Student: The target is acyl-coenzyme A thioesterase THEM4 from a Dehalococcoidia bacterium.

Target sequence: MGSEIQPGYRMCFVCGWENPIGLNVTFYSEDGRVRARFTPDERHQGFPGLVHGGILFALLDEVISRAAYLMGDWVLTGRVEVRYVRPARIGEPLDLEGWVERTAGRGYLLAGRLTNPGGETVVEGRGVYVKLPAEFRRRLSARPGALGRPDRPGPAGG

Starting minibinder: DGWVPVYNFYGSDDNFEEMLAELIAIVEEFLQDMEDNGDDDEDDIEFLEDTLEQLEEAREEYREENQ

The predicted pose of the binder on its target:
């Protein structure tokens, strides 16, 4: 039962490993789901001590949309429903999880959630996502070195 | 509890109505597929029907604002 690093884009706000203002999150395919972990710091806060809701949404949208990659597709967000269940604290790791609920034609019904260390849901969502149009995919593929693996060590003394 | 509509557009300003039409067609395909397979998951049907209604309202509002 292994996990596999998903590729990403070096300057993406969420997954980009070269973005100096980004979240630098690495996403994994594991057991038919997308997983990641992110520990927010003071730069990510809204109210003091609590993570800004926009940061939570960025993490959620990314992990949800990446569920399509489990099937080899990249998608654009069509319409998403989000429920903020409880606040997240600065300094507490968040576990991100995303999965495919349904597929139909070019569409995906995708879902995901973020949980705190106690296993409690912080934010959750689902939505309709659209497979990237062929023309848009061609433009992305023409950008050399766009897809890559984050330059992060594996678990090291964990 | 809230939800956040996101409409993602690339290219010219006339793509908005085309993108809404595409999203509407995809949601209709989900609903048709569920009906064809006898899938009566109430939560999914409610979400998809609500999404369809809101997309159709957004398209009508766009047409009225851009005449």
């Amino acid at each position: 039962m292994g996990s596999e690093i998903q590729p990403g884009y070096r300057m993406c706000f969420v997954c980009g490993w070269e973005n100096p203002i980004g979240l630098n999150v690495t996403f994994y395919s594991e057991d038919g789901r997308v997983r990641a972990r992110f520990t927010p710091d003071e730069r990510h806060q809204g109210f003091p001590g609590l993570v800004h809701g926009g940061i939570l949404f960025a993490l959620l949208d990314e992990v949800i949309s990446r569920a399509a990659y489990l099937m080899g597709d990249w998608v654009l967000t069509g319409r998403v429903e989000v429920r903020y269940v409880r606040p997240a604290r600065i300094g507490e790791p968040l576990d991100l999880e995303g999965w495919v609920e349904r597929t139909a034609g070019r569409g995906y019904l995708l879902a995901g959630r973020l949980t705190n260390p106690g296993g409690e849901t912080v934010v959750e969502g689902r939505g309709v996502y659209v497979k990237l149009p062929a023309e848009f995919r061609r433009r992305l593929s023409a950008r050399p070195g766009a897809l890559g693996r984050p330059d992060r060590p594996g678990p090291a003394g964990g | 509890d809230g939800w956040v509509p996101v409409y993602n557009f690339y290219g010219s300003d006339d793509n908005f109505e085309e993108m809404l039409a595409e999203l509407i067609a995809i949601v209709e395909e989900f609903l048709q597929d569920m009906e064809d397979n006898g899938d009566d998951d109430e939560d999914d049907i409610e979400f998809l029907e609500d999404t369809l209604e809101q997309l159709e309202e957004a398209r009508e509002e766009y047409r009225e604002e851009n005449q």

Tutor: Every structure and binding outcome here comes from a computational prediction, not a measurement.

Student: What does N8G + D44Q do to the starting binder?

Tutor: The modelled interface improves greatly. Binder N8 only grazes target L76 and T77, whereas G8 forms a backbone hydrogen bond with target G78. Binder D44 has salt bridges to target R102 and R126 but sits near the negative E101. Neutral Q44 hydrogen-bonds to R102 and rests against target L109, while binder D33 and D43 pair with the arginines. Better backbone pairing and less repulsion may both help. This variant becomes the reference.

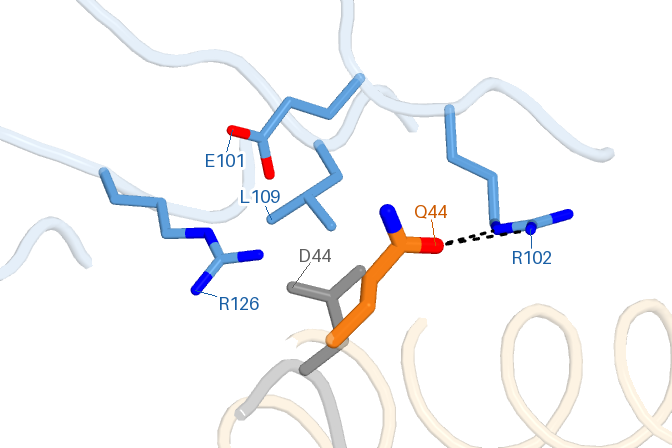
D44Q beside target E101, R102, L109 and R126, with the old side chain gray, the new one orange and target residues blue. In every panel, a dashed line is a polar contact in that particular model; a bond that most other predictions lack is treated as absent in the text.

Student: What about V4I + V6I?

Tutor: The modelled interface improves, and both replacements carry forward. These binder strand positions keep their backbone hydrogen bonds to target V82 and V80. I4 now reaches target Y84, and I6 touches V82 as well as F57. Isoleucine suits a strand as valine does, and its extra carbon probably fills this hydrophobic surface better.

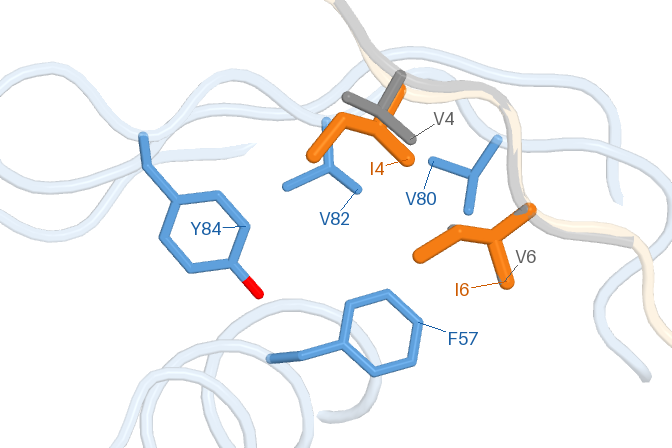
V4I and V6I with target F57, V80, V82 and Y84.

Student: And G8M + E22L?

Tutor: The modelled interface deteriorates sharply. Binder M8 keeps the backbone bond and adds contact with target F57 and T77. In the first helix, L22 trades a salt bridge with target R106 for packing against R106 and V130. The lost charge pair or crowding at position 8 could be responsible.

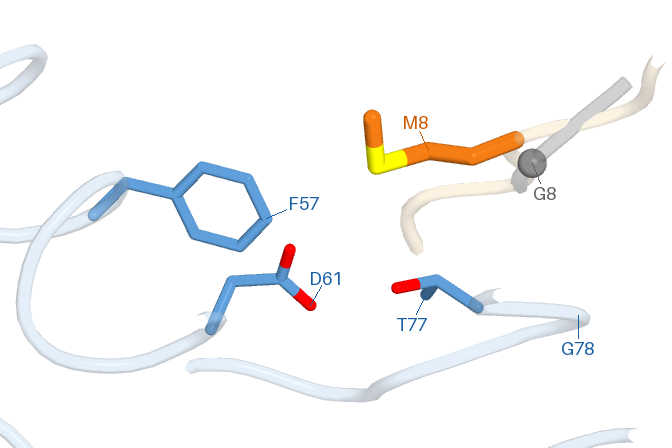
G8M with target F57, D61, T77 and G78.

Student: How does E29L + D33S fare?

Tutor: The modelled interface deteriorates, so the reference stays. In the first helix, L29 touches target A104 just as glutamate does. S33, however, gives up both the salt bridge to target R102 and contact with A104, which seems the likelier cost.

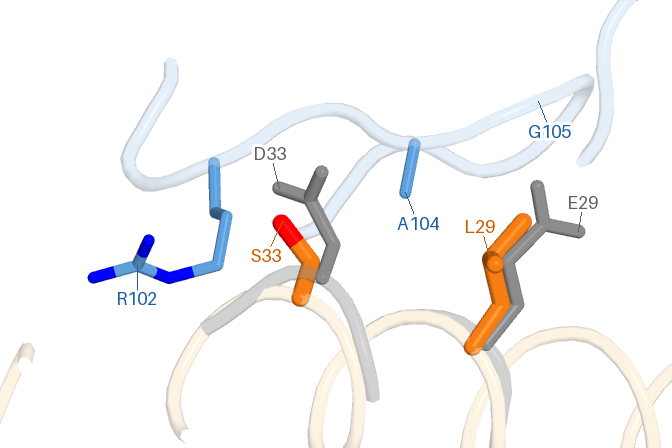
E29L and D33S near target R102, A104 and G105.

Student: What happens with Y7F + G8K + E22M + E29L?

Tutor: There is a large deterioration in the modelled interface, and the binder cannot be placed reliably. In the reference, Y7 hydrogen-bonds to target R79 and E22 pairs with target R106. Phenylalanine lacks the hydroxyl and methionine the charge, but no single replacement can be blamed.

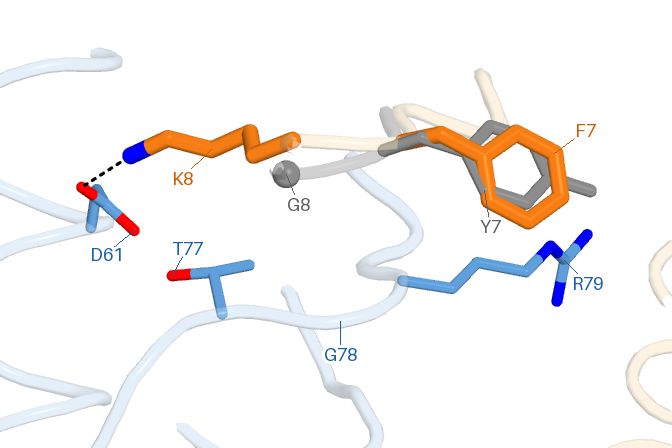
G8K and Y7F with target D61, T77, G78 and R79.

Student: And W3M + G11I?

Tutor: Here the modelled interface deteriorates substantially. Binder W3, just before the strand, lies across target E81, V82, R83 and E124, while M3 reaches only E81 and R83. Loop position 11 has no lasting target contact either way. Losing the broad ring may matter, as may losing glycine's flexibility.

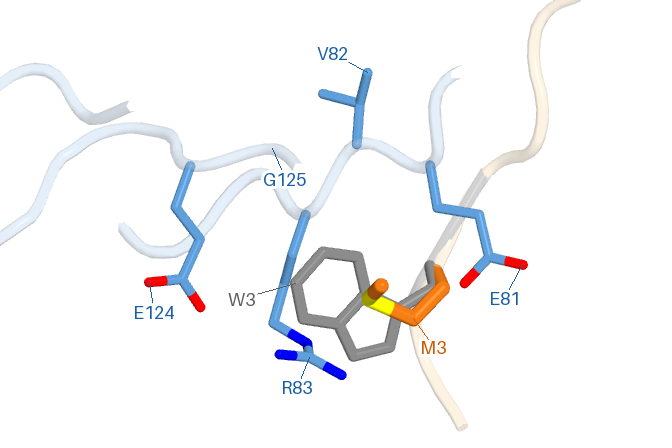
W3M with target E81, V82, R83, E124 and G125.

Student: What does I4M + M34Q give?

Tutor: A much deteriorated modelled interface. Binder M4 keeps the backbone bond to target V82 and the contact with Y84, and Q34 still lies against target R102. These contacts do not explain the drop.

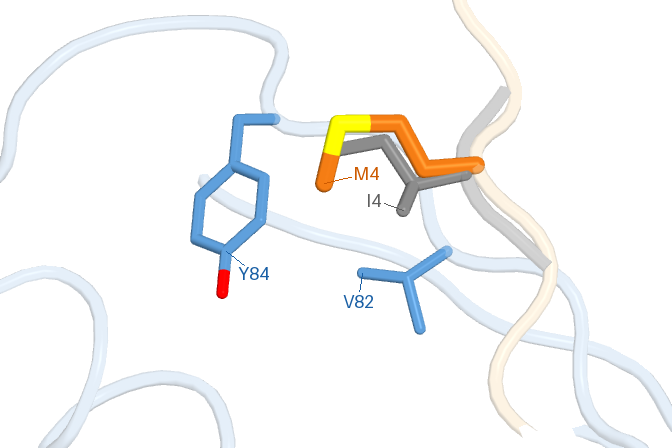
I4M beside target V82 and Y84.

Student: How about I6Y + I26D?

Tutor: The modelled interface deteriorates severely, leaving no trustworthy placement. In the reference, I6 fits against target F57 and V82, and I26, in the first helix, covers target G107 and V130. Tyrosine may be too bulky for the former site, and aspartate would put a charge on the nonpolar latter one.

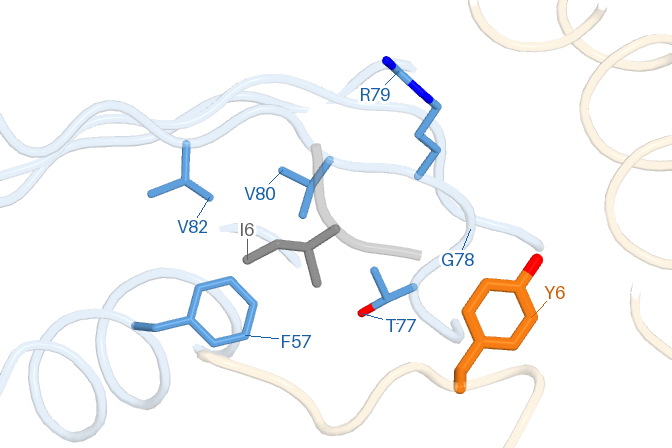
I6Y, with the variant laid onto the earlier design's pose, near target F57, T77, G78, R79, V80 and V82.

Student: What comes of I4W + Y7F + F47L + L55G?

Tutor: Again the modelled interface deteriorates greatly. Binder W4 loses its hold on target V82 and Y84, and F7 loses target R79, suggesting that the strand has come away. In the second helix, L47 touches target E81, R126 and G127 but no longer L109, and G55 loses R79.

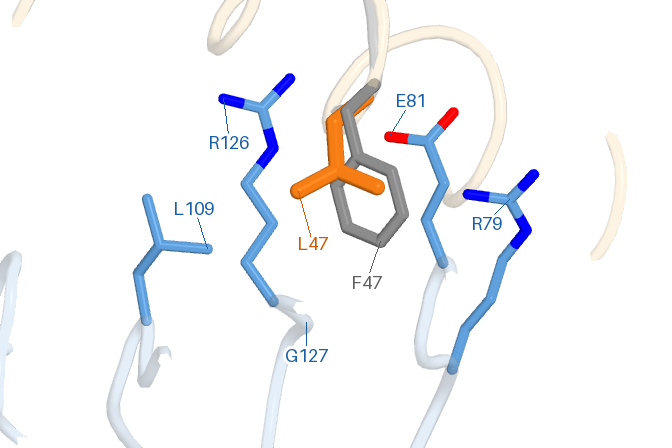
F47L, with the old binder laid onto the new pose, near target R79, E81, L109, R126 and G127.

Student: And F47L + L55N?

Tutor: The modelled interface deteriorates heavily, and the binder's position is uncertain. The reference sets F47 against target L109, R126 and G127, and L55 against target R79. With the strand sequence unchanged, this suggests that the second helix needs at least one of these hydrophobic side chains.

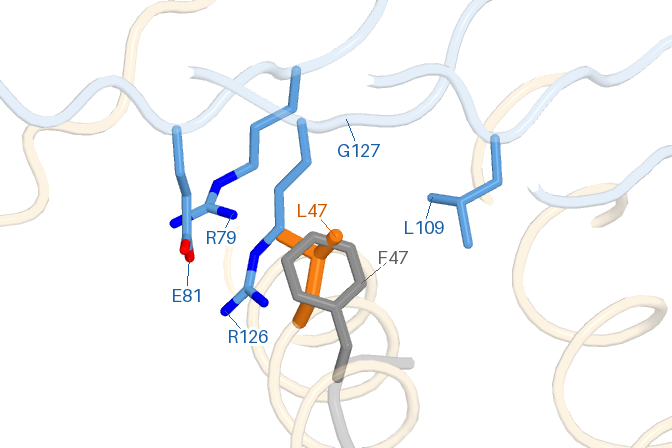
F47L with target R79, E81, L109, R126 and G127.

Student: What about F30M + F47L + L48M + L55P?

Tutor: The deterioration of the modelled interface is large. Binder M30 loses phenylalanine's contacts with target T103, G107 and V128, L47 loses target G127, and M48 only brushes the target. P55 loses target R79 and may distort the helix. Since these F47L variants all change L55 too, the two effects cannot be separated.

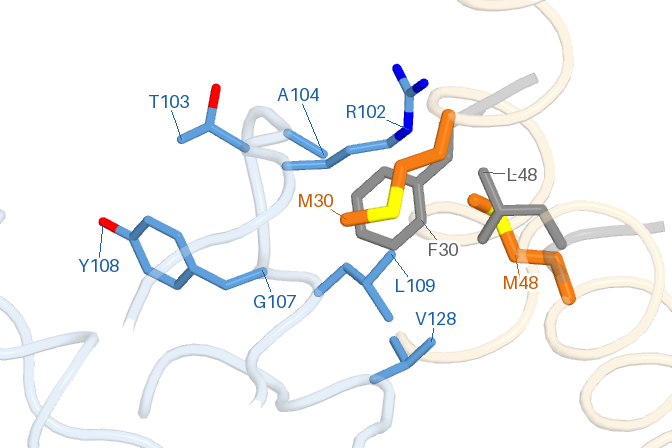
F30M and L48M with target R102, T103, A104, G107, Y108, L109 and V128.

Student: How does M19F + E29D + F30L + E46A compare?

Tutor: The modelled interface improves, making this the reference. Binder F19 gains contact with target G78, where the absent side chain leaves room for a ring. L30 keeps only target R102, T103 and A104, but binder I26 and V27 now reach target V128, perhaps because the helix settles differently. D29 skims target A104 and G105, and position 46 stays clear of the target. The gain belongs to the set as a whole.

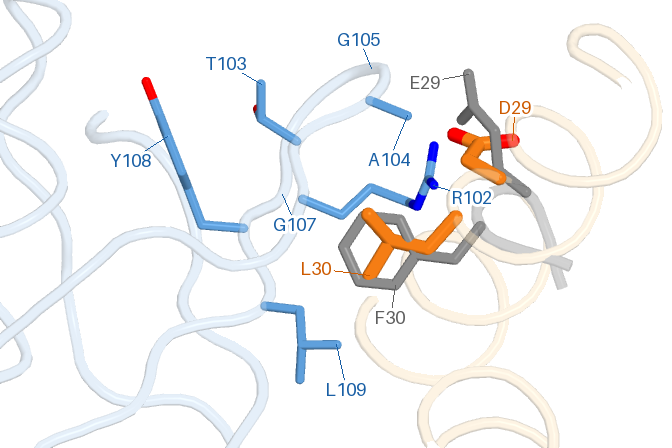
F30L and E29D with target R102, T103, A104, G105, G107, Y108 and L109.

Student: What does I6V + G11S + E22D + L30V do?

Tutor: The modelled interface deteriorates markedly. Binder V6 keeps target F57 and its backbone bond, D22 keeps the salt bridge to target R106 but no longer lies along it, and S11 makes no stable contact. V30 loses target T103 and A104, while binder D33 loses its pairing with R102. Shorter side chains may loosen the first helix's grip.

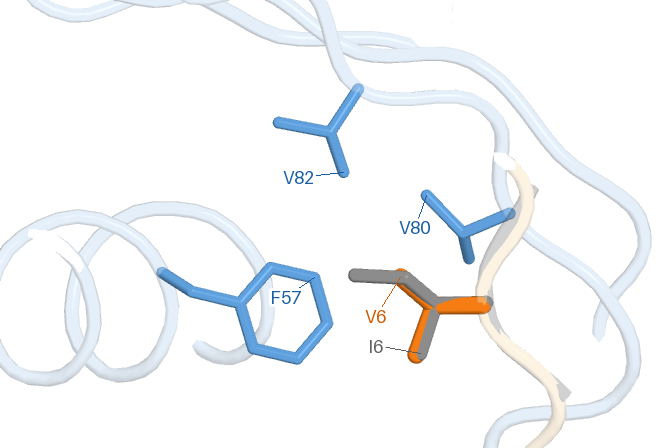
I6V with target F57, V80 and V82.

Student: And D1N + G2N + G8I + D13G?

Tutor: This brings a steep deterioration in the modelled interface. Binder positions 1, 2 and 13 have little or no target contact before or after. I8 keeps its backbone bond and touches target T77, but binder F19 loses target G78. A side chain at position 8 may displace that ring, though the other replacements could contribute.

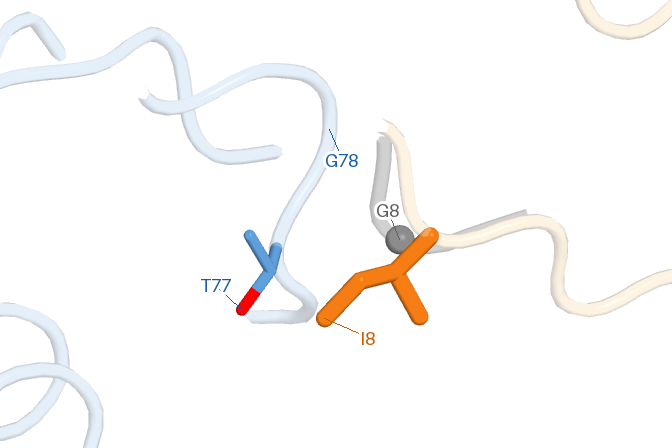
G8I beside target T77 and G78.

Student: What about S12L + E22L?

Tutor: The modelled interface is essentially unchanged, and the reference stays. Binder L12 gains a loop contact with target L76, while L22 swaps the salt bridge for packing on target R106 and V130. That bridge therefore looks replaceable here, which points toward G8M as the problem in G8M + E22L, although the reference differs.

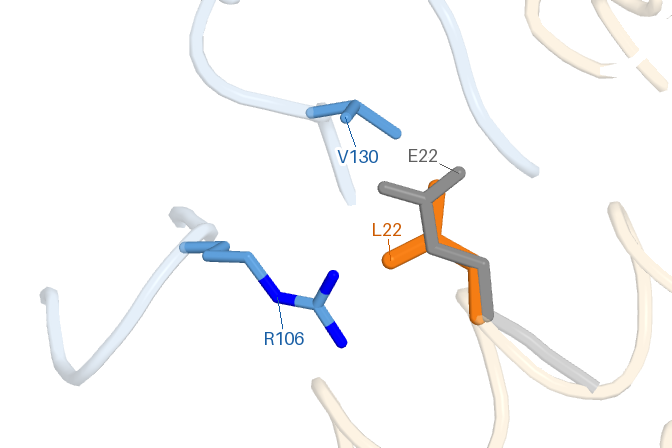
E22L beside target R106 and V130.

Student: How does W3D + V27D turn out?

Tutor: The modelled interface deteriorates by a wide margin. Binder D3 gains a salt bridge with target R83, but gives up tryptophan's broad coverage and sits near the like charge of target E81. D27 loses valine's contact with target V128. One charge pair apparently cannot repay these losses.

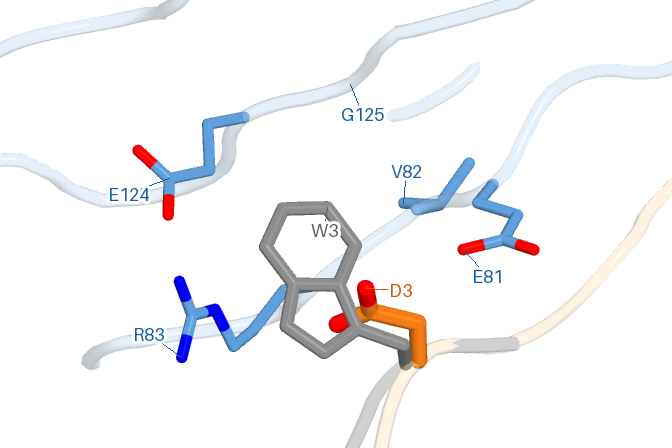
W3D with target E81, V82, R83, E124 and G125.

Student: And I4M + G8F + E22Q + D33P?

Tutor: The modelled interface deteriorates strongly. Binder M4 keeps its contacts, and F8 touches target F57 and T77, but binder F19 again loses target G78. Q22 loses target R106, while P33 loses target R102 and A104 and probably disrupts the helix.

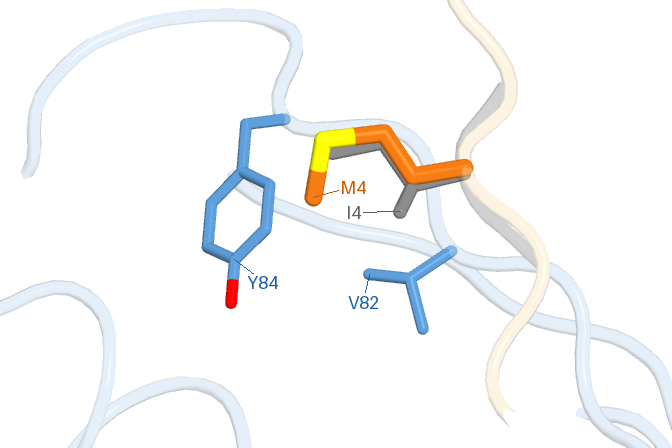
I4M with target V82 and Y84.

Student: Which design is best overall?

Tutor: The one carrying V4I + V6I + N8G + M19F + E29D + F30L + D44Q + E46A. Its modelled interface is confidently predicted and greatly improved over the start.

Final sequence: DGWIPIYGFYGSDDNFEEFLAELIAIVEDLLQDMEDNGDDDEDQIAFLEDTLEQLEEAREEYREENQ

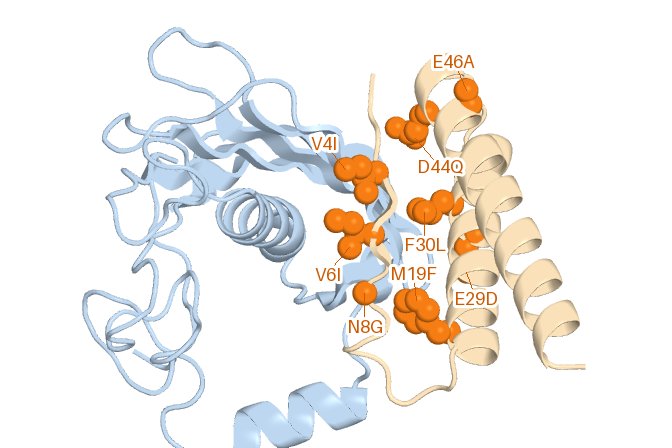
The final complex, with the target pale blue, the binder pale orange and side chains that differ from the start as orange spheres.

Student: What does this target want from a binder?

Tutor: The predictions favor a strand whose backbone pairs with target G78, V80 and V82, with isoleucines at binder positions 4 and 6 and glycine at 8. Beside them, W3 covers the target around E81 and R83, and Y7 hydrogen-bonds to target R79.

On the binder's helices, they favor hydrophobic side chains: F19 and L23 over target G78, I26 and V27 at target V128, L30 along target R102 to A104, F47 against target L109, and L55 against target R79. Acidic binder residues D33, D39 and D43 meet target R102 and R126, with neutral glutamine at 44 near target E101. Binder position 22 appears to accept glutamate or leucine.

The predictions argue against bulk at binder position 8, methionine or large rings at 4, tyrosine at 6, charges at 26 or 27, helix prolines, and giving up W3, D33, or F47 together with L55. These lessons come from combined replacements, so each is an inference about an individual position.